The target was a peptidase from Bacteroidota, possibly a single domain of it, with this sequence: MGTSLWKVTALRDNSKLKKGMSAEIFQANSVNKPSQRVICENLNSKYGTSISEGSCGLTNFDIIKLS

The starting binder was a nanobody, numbered sequentially along its chain: EVQLQASGGGLVQAGGSLRLSCAASGRTSSIAVTAWFRQAPGKEREFVTAILLEHNLTSYTDSVKGRFTISRDNAKNTVYLEMNSLKPEDTAVYYCATRLNPNGNVIYADKGYDYWGQGTQVTVSS

Modelled complex:
Amino acid sequence: MGTSLWKVTALRDNSKLKKGMSAEIFQANSVNKPSQRVICENLNSKYGTSISEGSCGLTNFDIIKLS
Amino acid sequence: EVQLQASGGGLVQAGGSLRLSCAASGRTSSIAVTAWFRQAPGKEREFVTAILLEHNLTSYTDSVKGRFTISRDNAKNTVYLEMNSLKPEDTAVYYCATRLNPNGNVIYADKGYDYWGQGTQVTVSS
Repeated sequence: MGTSLWKVTALRDNSKLKKGMSAEIFQANSVNKPSQRVICENLNSKYGTSISEGSCGLTNFDIIKLS
Repeated sequence: EVQLQASGGGLVQAGGSLRLSCAASGRTSSIAVTAWFRQAPGKEREFVTAILLEHNLTSYTDSVKGRFTISRDNAKNTVYLEMNSLKPEDTAVYYCATRLNPNGNVIYADKGYDYWGQGTQVTVSS
């Protein structure tokens, strides 16, 4: 039931995902790290891209909890 | 329930600076996120920056990092956007928007924001 705040940063290129892409992700009602679906949604929204969910596997990211 | 007044736009030469203000009134204690979006002629409205008020966390689109700074003054219920090193591609109508509900995972999408100010025009000449 808590909220959590995360920063994710792409560590490498993967198809339309580009190294260095990042997002601040606010998760209402979760204290767990964001899923690859959530990461994909946030990056596509921030960058106006069409990255597939399959390109956003968690191992492609540095994932830091900010609060 | 929340009213937003955006101001501070104008005409400035490339390399110049402007400070935009977004003054909030009404139920301002409920505001969770304040963001700036911009819309150039013929383009979709795009995310520029946001501040998450509880955490003072800021987020910026990559093209403005290092040049723009979002900040707030809680005593005045006002969020500011300091724009430095302005470029012609920054020319747009700038809108501030607020989000009361912390639910939702995406701060970059305009449809997640509950209240919107009228825009303020920023024009950067070369």

Every structure and effect described here came from computational prediction, not from measurement.

We began with Tyr108Leu in the binder's CDR3 loop. The tyrosine lay against the target's Ala23, Asn42, Ser45 and Lys46, and hydrogen-bonded to its Glu24, including the backbone. In terms of predicted binding, this mutation was a long step backward from the starting design. No reliable binding arrangement emerged. Leucine lacks both the broad ring and the hydroxyl, so it probably could not combine packing with hydrogen bonding.

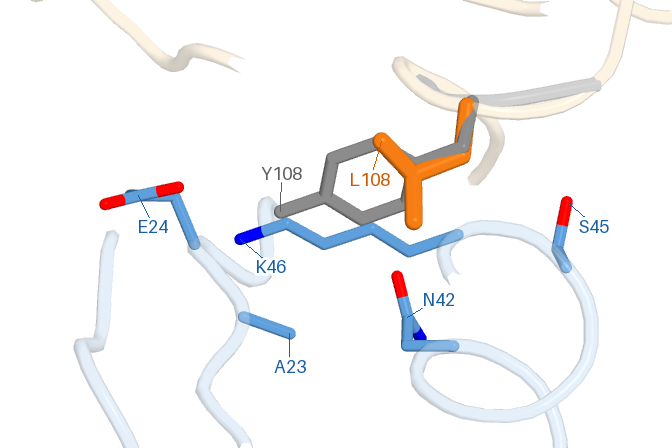
Tyr108Leu laid onto the earlier pose, with the old side chain gray, the new one orange, and target Ala23, Glu24, Asn42, Ser45 and Lys46 blue. Each close-up shows one of several predicted models, with close polar atoms joined by dashes; the description keeps to bonds found in a majority of the models.

The next mutant was Leu52Gln+Tyr108Arg. Leu52, in CDR2, rested on the target's Leu5 and Phe26, while Tyr108 held the site just described. The predicted consequence was greatly weakened binding, again without a dependable pose. Glutamine brought a polar group to a hydrophobic patch, and arginine a positive charge toward the target's Lys46; either could have hurt.

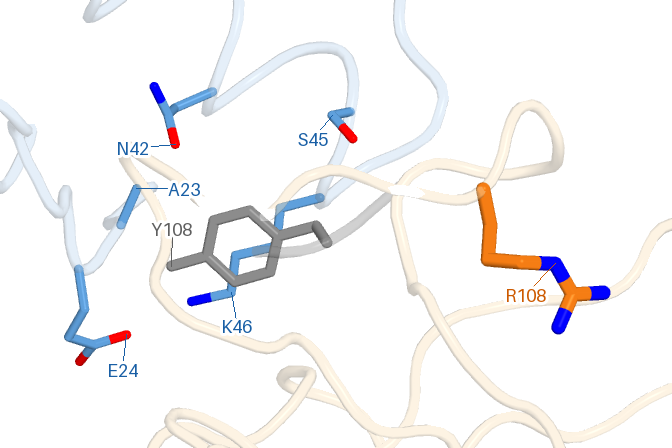
Tyr108Arg laid onto the earlier pose, with target Ala23, Glu24, Asn42, Ser45 and Lys46.

Leu53Tyr changed a CDR2 residue that had no lasting contact with the target. This mutation likely favored complex formation, and the mutant became the current lead. The tyrosine made no consistent contact either, so the contacts did not explain the gain.

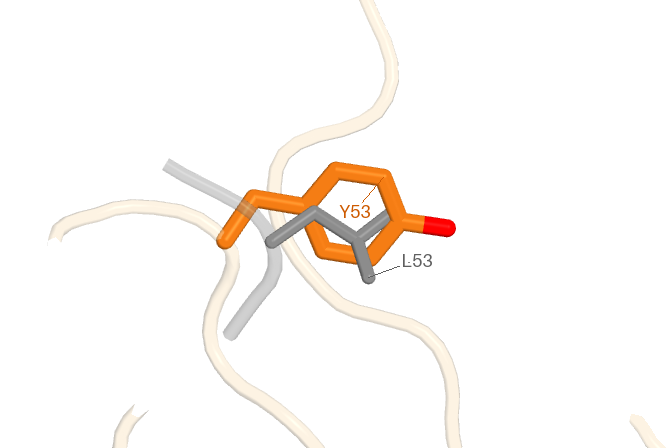
Leu53Tyr, with no target residue near enough to draw.

We then tried His55Phe+Leu57His+Asn103Lys. In the current lead, His55 touched the target's Ser67, Leu57 its Leu66, and Asn103 only grazed its Ala28. The binder's modelled grip stayed about as it was, and the mutations were not kept. Phe55 spread across target Thr3, Ser4, Leu5, Phe26 and Ser67, His57 met Leu5 and Glu24, and Lys103 made no regular contact. The binder's Asp62 gained a salt bridge to target Lys46, but its Val106 left target Glu41. Gains and losses may have cancelled.

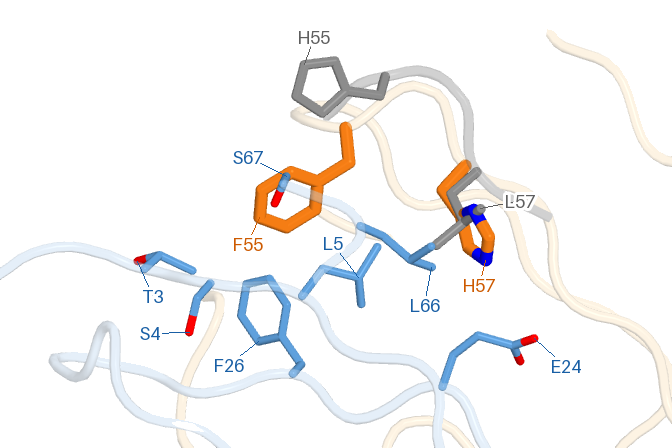
His55Phe+Leu57His, with target Thr3, Ser4, Leu5, Glu24, Phe26, Leu66 and Ser67.

In Leu57Phe+Gly104Ala+Ala109Pro, the original leucine sat on the target's Leu66, while the glycine and alanine just brushed its Phe26 and Ser45, respectively. As a result of these mutations, predicted affinity decreased. Phe57 reached target Leu5 as well as Leu66, Ala104 still only brushed Phe26, and Pro109 settled on Ser45, but the binder's Val106 lost target Glu41. Removing a glycine and adding a proline may have restricted CDR3 unhelpfully.

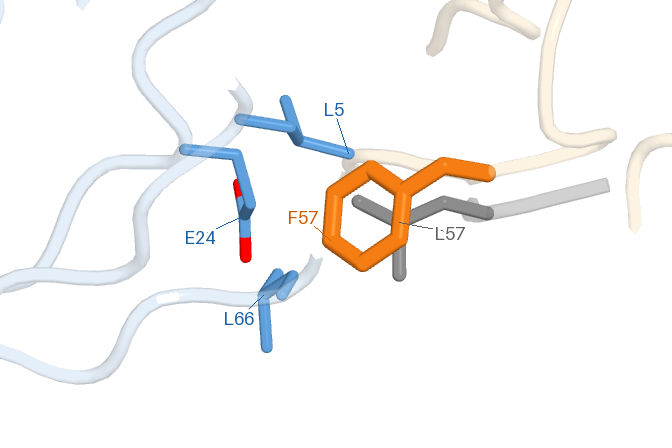
Leu57Phe, with target Leu5, Glu24 and Leu66.

Next came Thr34Ala+Pro102Leu+Val106Thr. Thr34, in CDR1, had no stable contact, Pro102 lay on the target's Thr3 and Phe26, and Val106 on its Glu41. Modeling suggested that the binder gained affinity, and this became the current lead. Ala34 remained out of contact, Leu102 kept the proline's partners, and Thr106 sat against target Asn42. Leucine may have fitted the aromatic ring better, or threonine the polar helix, but their contributions were not separated.

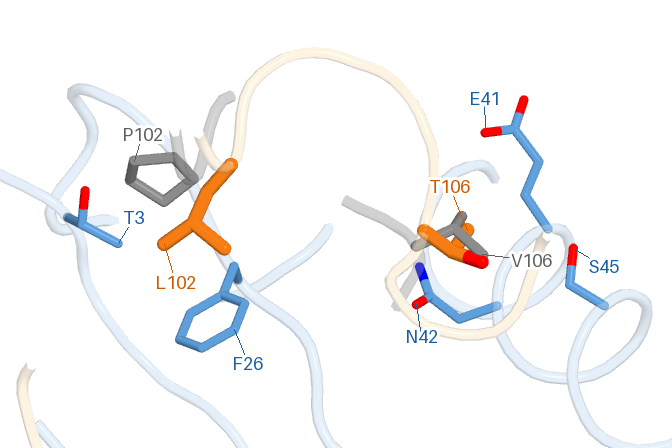
Pro102Leu+Val106Thr, with target Thr3, Phe26, Glu41, Asn42 and Ser45.

We revisited His55Phe+Asn103Lys, this time leaving Leu57 alone. His55 now touched the target's Leu5 and Ser67, and Asn103 skimmed its Ala28. For predicted binding, the pair was an improvement over the current lead, and was carried forward. Phe55 rested on target Thr3 and Leu5, while Lys103 merely grazed Phe26. The binder's Asn105 gained packing and a hydrogen bond with target Glu41, plus a backbone hydrogen bond to Asn42. Both these bonds and a more hydrophobic ring against Leu5 could have helped.

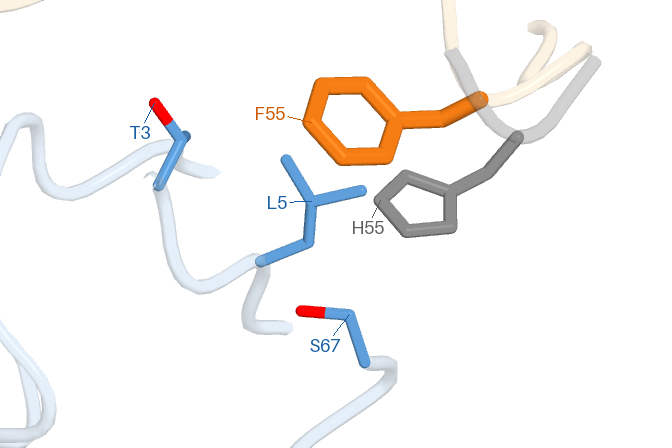
His55Phe, with target Thr3, Leu5 and Ser67.

Phe55Ile+Leu102Lys+Asn105Thr replaced the phenylalanine on the target's Thr3 and Leu5, the leucine on its Phe26, and the asparagine bonded to its Glu41 and Asn42. The computed consequence was much weaker binding. Ile55 kept only Leu5, Lys102 scarcely reached target Ala28, and Thr105 had no persistent partner. The binder's Asp62 also lost its bonds to target Lys46 and Tyr47, and its Ser59 packed less on Glu24. New hydrophobic contacts from binder Val33 and Leu52 apparently could not compensate.

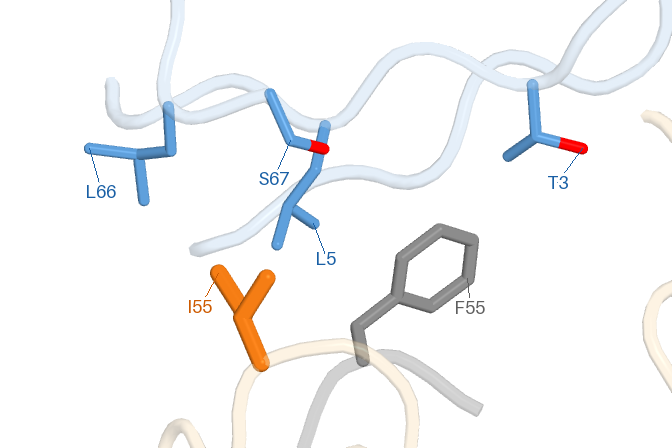
Phe55Ile, with target Thr3, Leu5, Leu66 and Ser67.

We turned to Leu57Thr+Leu102Ile+Tyr108Arg. Leu57 now spanned the target's Leu5, Glu24 and Leu66, Leu102 covered its Phe26, and Tyr108 held its usual site. This combination likely disfavored complex formation strongly, and the binder could not be placed with confidence. Losing the tyrosine was a plausible cause, though both leucine replacements also reshaped packing side chains.

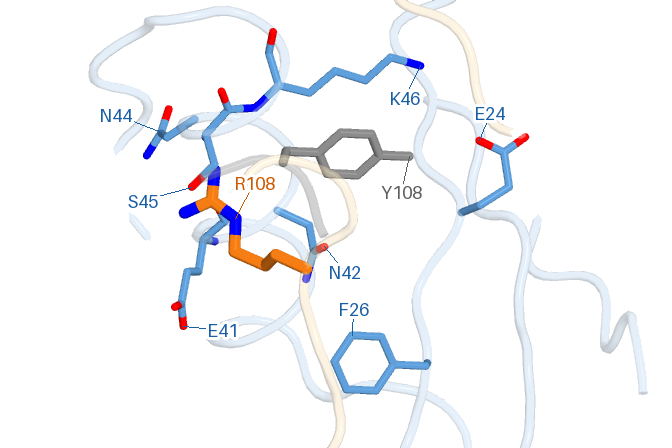
Tyr108Arg laid onto the earlier pose, with target residues including Glu24, Asn42, Ser45 and Lys46.

Ser59Arg+Tyr108Asn changed two residues that hydrogen-bonded to the target's Glu24. The binder's predicted grip was loosened severely, with no trustworthy pose. Arginine could in principle pair with glutamate, but may have been too long here, and asparagine was probably too short to replace the tyrosine.

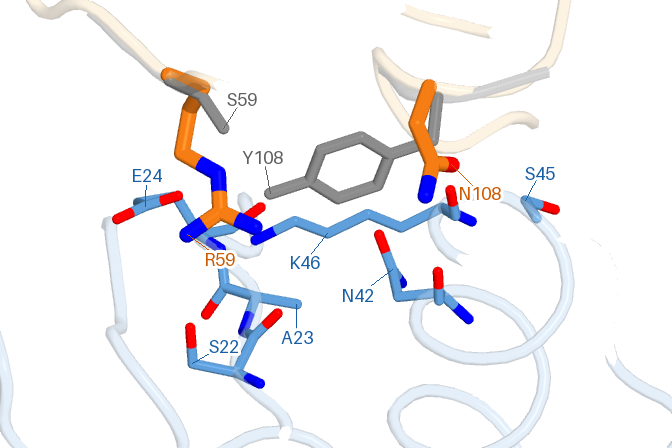
Ser59Arg+Tyr108Asn laid onto the earlier pose, with target residues including Ala23, Glu24, Asn42 and Lys46.

The next mutant was Phe55Ile+Leu57Glu+Thr106Trp. Phe55 and Leu57 shared the target's Leu5, with Leu57 also on its Glu24 and Leu66, while Thr106 touched and hydrogen-bonded to its Asn42. Expected affinity dropped sharply, and no convincing complex formed even with Tyr108 present. Glu57 may have been repelled by target Glu24, and tryptophan may have crowded the helix.

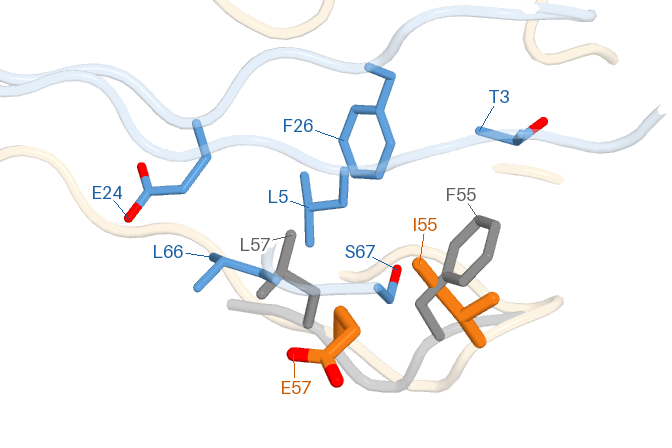
Phe55Ile+Leu57Glu, with target Thr3, Leu5, Glu24, Phe26, Leu66 and Ser67.

Leu102Tyr+Tyr108Met exchanged the leucine on the target's Phe26 and the tyrosine between its Glu24 and helix. Modeling suggested a large loss of affinity. The binder adopted a different pose, with Tyr102 on target Tyr47 and Met108 on Gly48. Methionine has no hydroxyl, and the added tyrosine apparently could not stand in for the one removed.

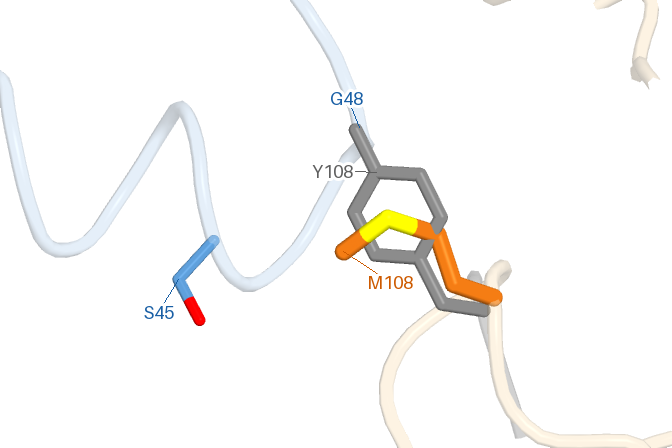
Tyr108Met, with the old binder laid onto the new pose, and target Ser45 and Gly48.

We then tested Leu57His alone, replacing the leucine against the target's Leu5, Glu24 and Leu66. In predicted binding, this was a step back from the current lead. Histidine retained Leu5 and Glu24 but gave up Leu66. The binder's Leu102 picked up target Thr3, yet its Ser59 lost packing on Glu24 and its Asn105 let go of Glu41. Those losses may have mattered, though perhaps only in this sequence background.

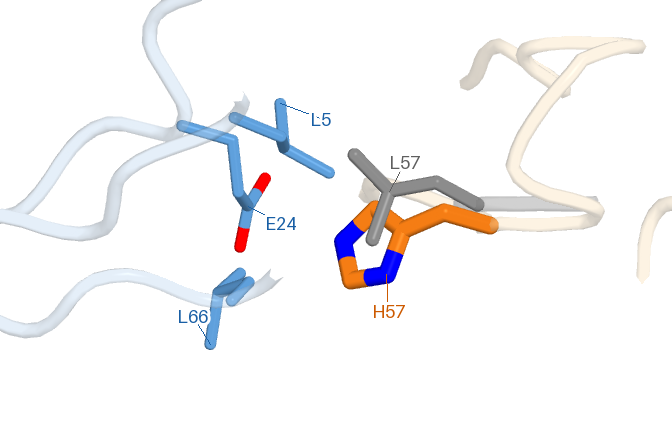
Leu57His, with target Leu5, Glu24 and Leu66.

Leu102Ser+Thr106Ser+Tyr108Trp altered three CDR3 residues, which touched the target's Phe26, its Asn42, and the site around its Glu24, respectively. The predicted consequence was a steep fall in binding, and the pose became uncertain. The serines offered less packing surface, and tryptophan, although aromatic, probably could not reproduce tyrosine's hydrogen-bond geometry.

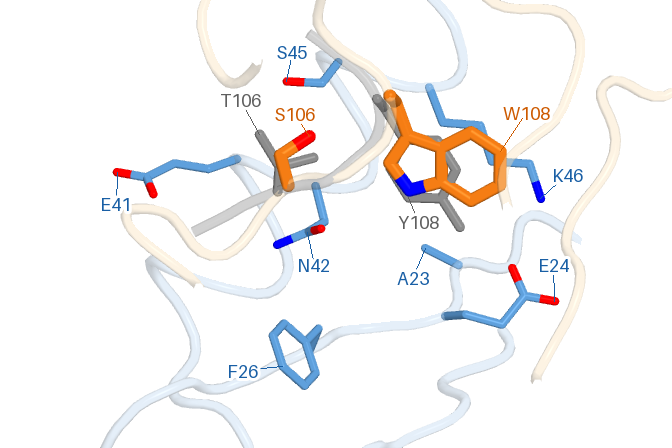
Thr106Ser+Tyr108Trp, with target Ala23, Glu24, Phe26, Glu41, Asn42, Ser45 and Lys46.

In Thr58Ile+Leu102Ser+Tyr108Leu, the original threonine lightly touched the target's Glu24, the leucine covered its Phe26, and the tyrosine bonded to its Glu24. These mutations likely worked heavily against complex formation, leaving no credible arrangement. Tyr108Leu had been very damaging alone, so it may have sufficed here.

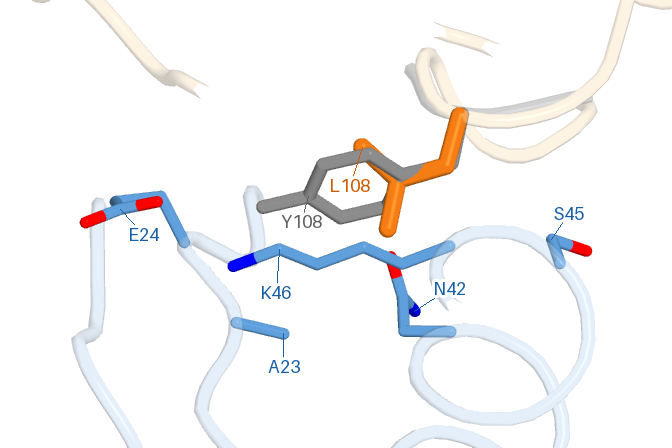
Tyr108Leu laid onto the earlier pose, with target Ala23, Glu24, Asn42, Ser45 and Lys46.

Ser59Tyr+Asn105Thr+Tyr108Asn replaced three hydrogen-bonding residues: Ser59 and Tyr108 engaged the target's Glu24, and Asn105 its Glu41 and Asn42. The modelled grip became far looser, with no well-defined pose. All three replacements could still form hydrogen bonds, which suggested that reach and shape mattered as well as polarity.

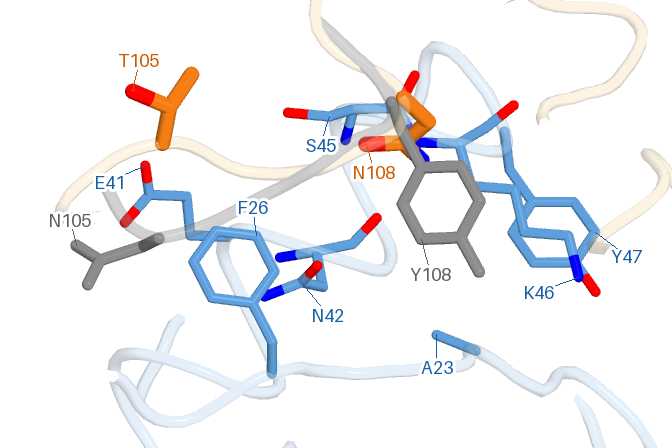
Asn105Thr+Tyr108Asn laid onto the earlier pose, with target residues including Glu41, Asn42, Ser45 and Lys46.

Next was Ser59Phe+Leu102Thr, at the serine bonded to the target's Glu24 and the leucine on its Phe26. Computed affinity decreased greatly. Phe59 lay against target Leu5 and Glu24 without the hydrogen bond, and Thr102 stayed on Phe26. Binder Tyr108 gained packing on Glu24, while Leu57 lost it and Asn105 packed less on target Glu41. The missing hydroxyl at 59 or the smaller side chain at 102 could have been responsible.

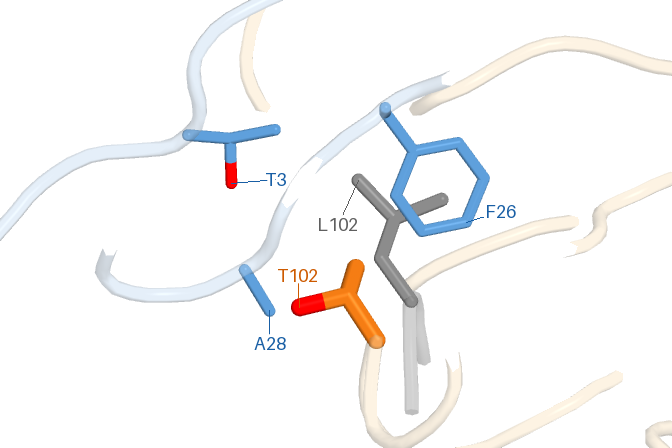
Leu102Thr, with target Thr3, Phe26 and Ala28.

Glu54Ile changed a CDR2 residue with no sustained target contact. Modeling suggested that the binder lost much of its affinity. Isoleucine made no lasting contact either, but binder Ser59 lost packing on target Glu24, and binder Asn105 lost its hold on target Glu41. The effect appeared indirect, perhaps through loop shape or charge.

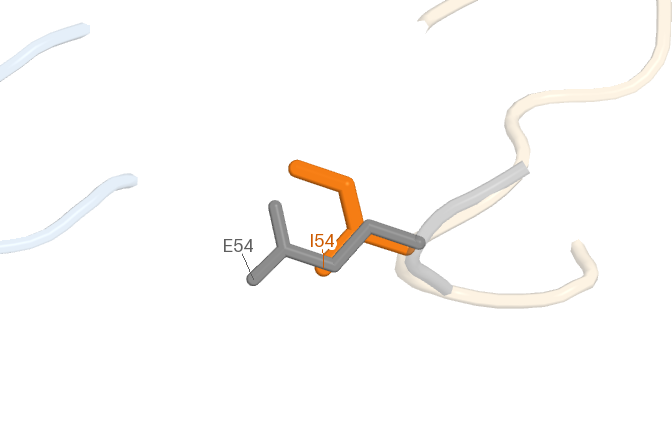
Glu54Ile, with no target residue near enough to draw.

We also tried Leu57His+Arg99Met+Gly112Gln. Leu57 touched the target's Leu5, Glu24 and Leu66; in CDR3, Arg99 grazed its Phe26 and Gly112 had no regular contact. In terms of predicted binding, this improved on the current lead and replaced it. His57 lay on Leu5 and Glu24, while Met99 and Gln112 had no consistent partners. Binder Phe55 gained target Ser4, although Ser59 and Thr106 lost packing on target Glu24 and Asn42. Because Leu57His alone had hurt, the benefit probably depended on one or both CDR3 mutations, in a way the contacts did not reveal.

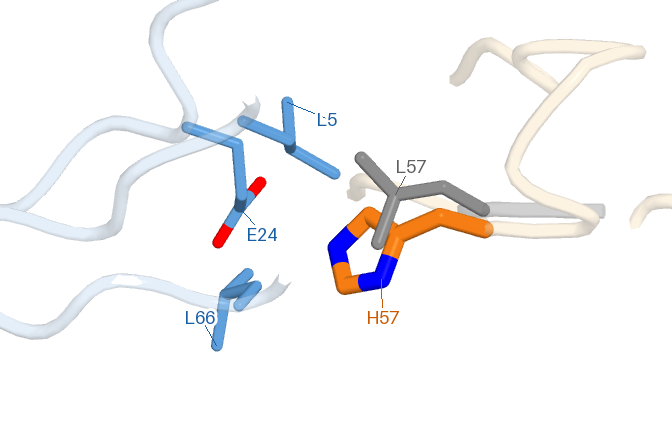
Leu57His, with target Leu5, Glu24 and Leu66.

That mutant was the best overall, with a confidently modelled interface and far better predicted binding than the start. It carried Thr34Ala+Leu53Tyr+His55Phe+Leu57His+Arg99Met+Pro102Leu+Asn103Lys+Val106Thr+Gly112Gln.

Its sequence was: EVQLQASGGGLVQAGGSLRLSCAASGRTSSIAVAAWFRQAPGKEREFVTAILYEFNHTSYTDSVKGRFTISRDNAKNTVYLEMNSLKPEDTAVYYCATMLNLKGNTIYADKQYDYWGQGTQVTVSS

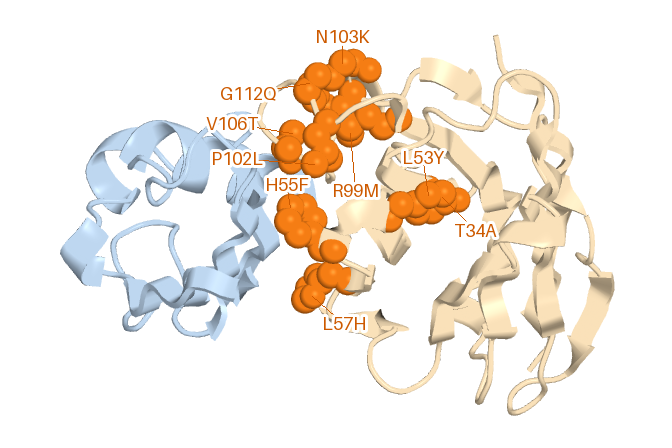
The whole final complex, with the target pale blue, the binder pale orange, and side chains that differ from the start as orange spheres.

So what did this target want from a binder? Above all, the predictions favored tyrosine at binder position 108, packing against the target's helix and hydrogen-bonding to its Glu24. Every mutant lacking it fared far worse, although only leucine was tested alone. Around it, they favored compact polar side chains: Ser59 for target Glu24, Asn105 and Thr106 for target Glu41 and Asn42, and the framework's Asp62 for target Lys46 and Tyr47.

On the target's strands, they favored hydrophobic cover, with binder Phe55 over Leu5, and binder Leu102 and Ile107 against Phe26. Position 57 accepted leucine or, with suitable accompanying mutations, histidine. Away from direct contact, tyrosine was preferred to leucine at 53, and glutamate to isoleucine at 54.

The predictions argued against replacing Tyr108 and, less certainly because these changes came in combinations, against bulk at 59 or 106, threonine at 105, isoleucine at 55, a negative charge at 57, and small polar or charged residues at 102.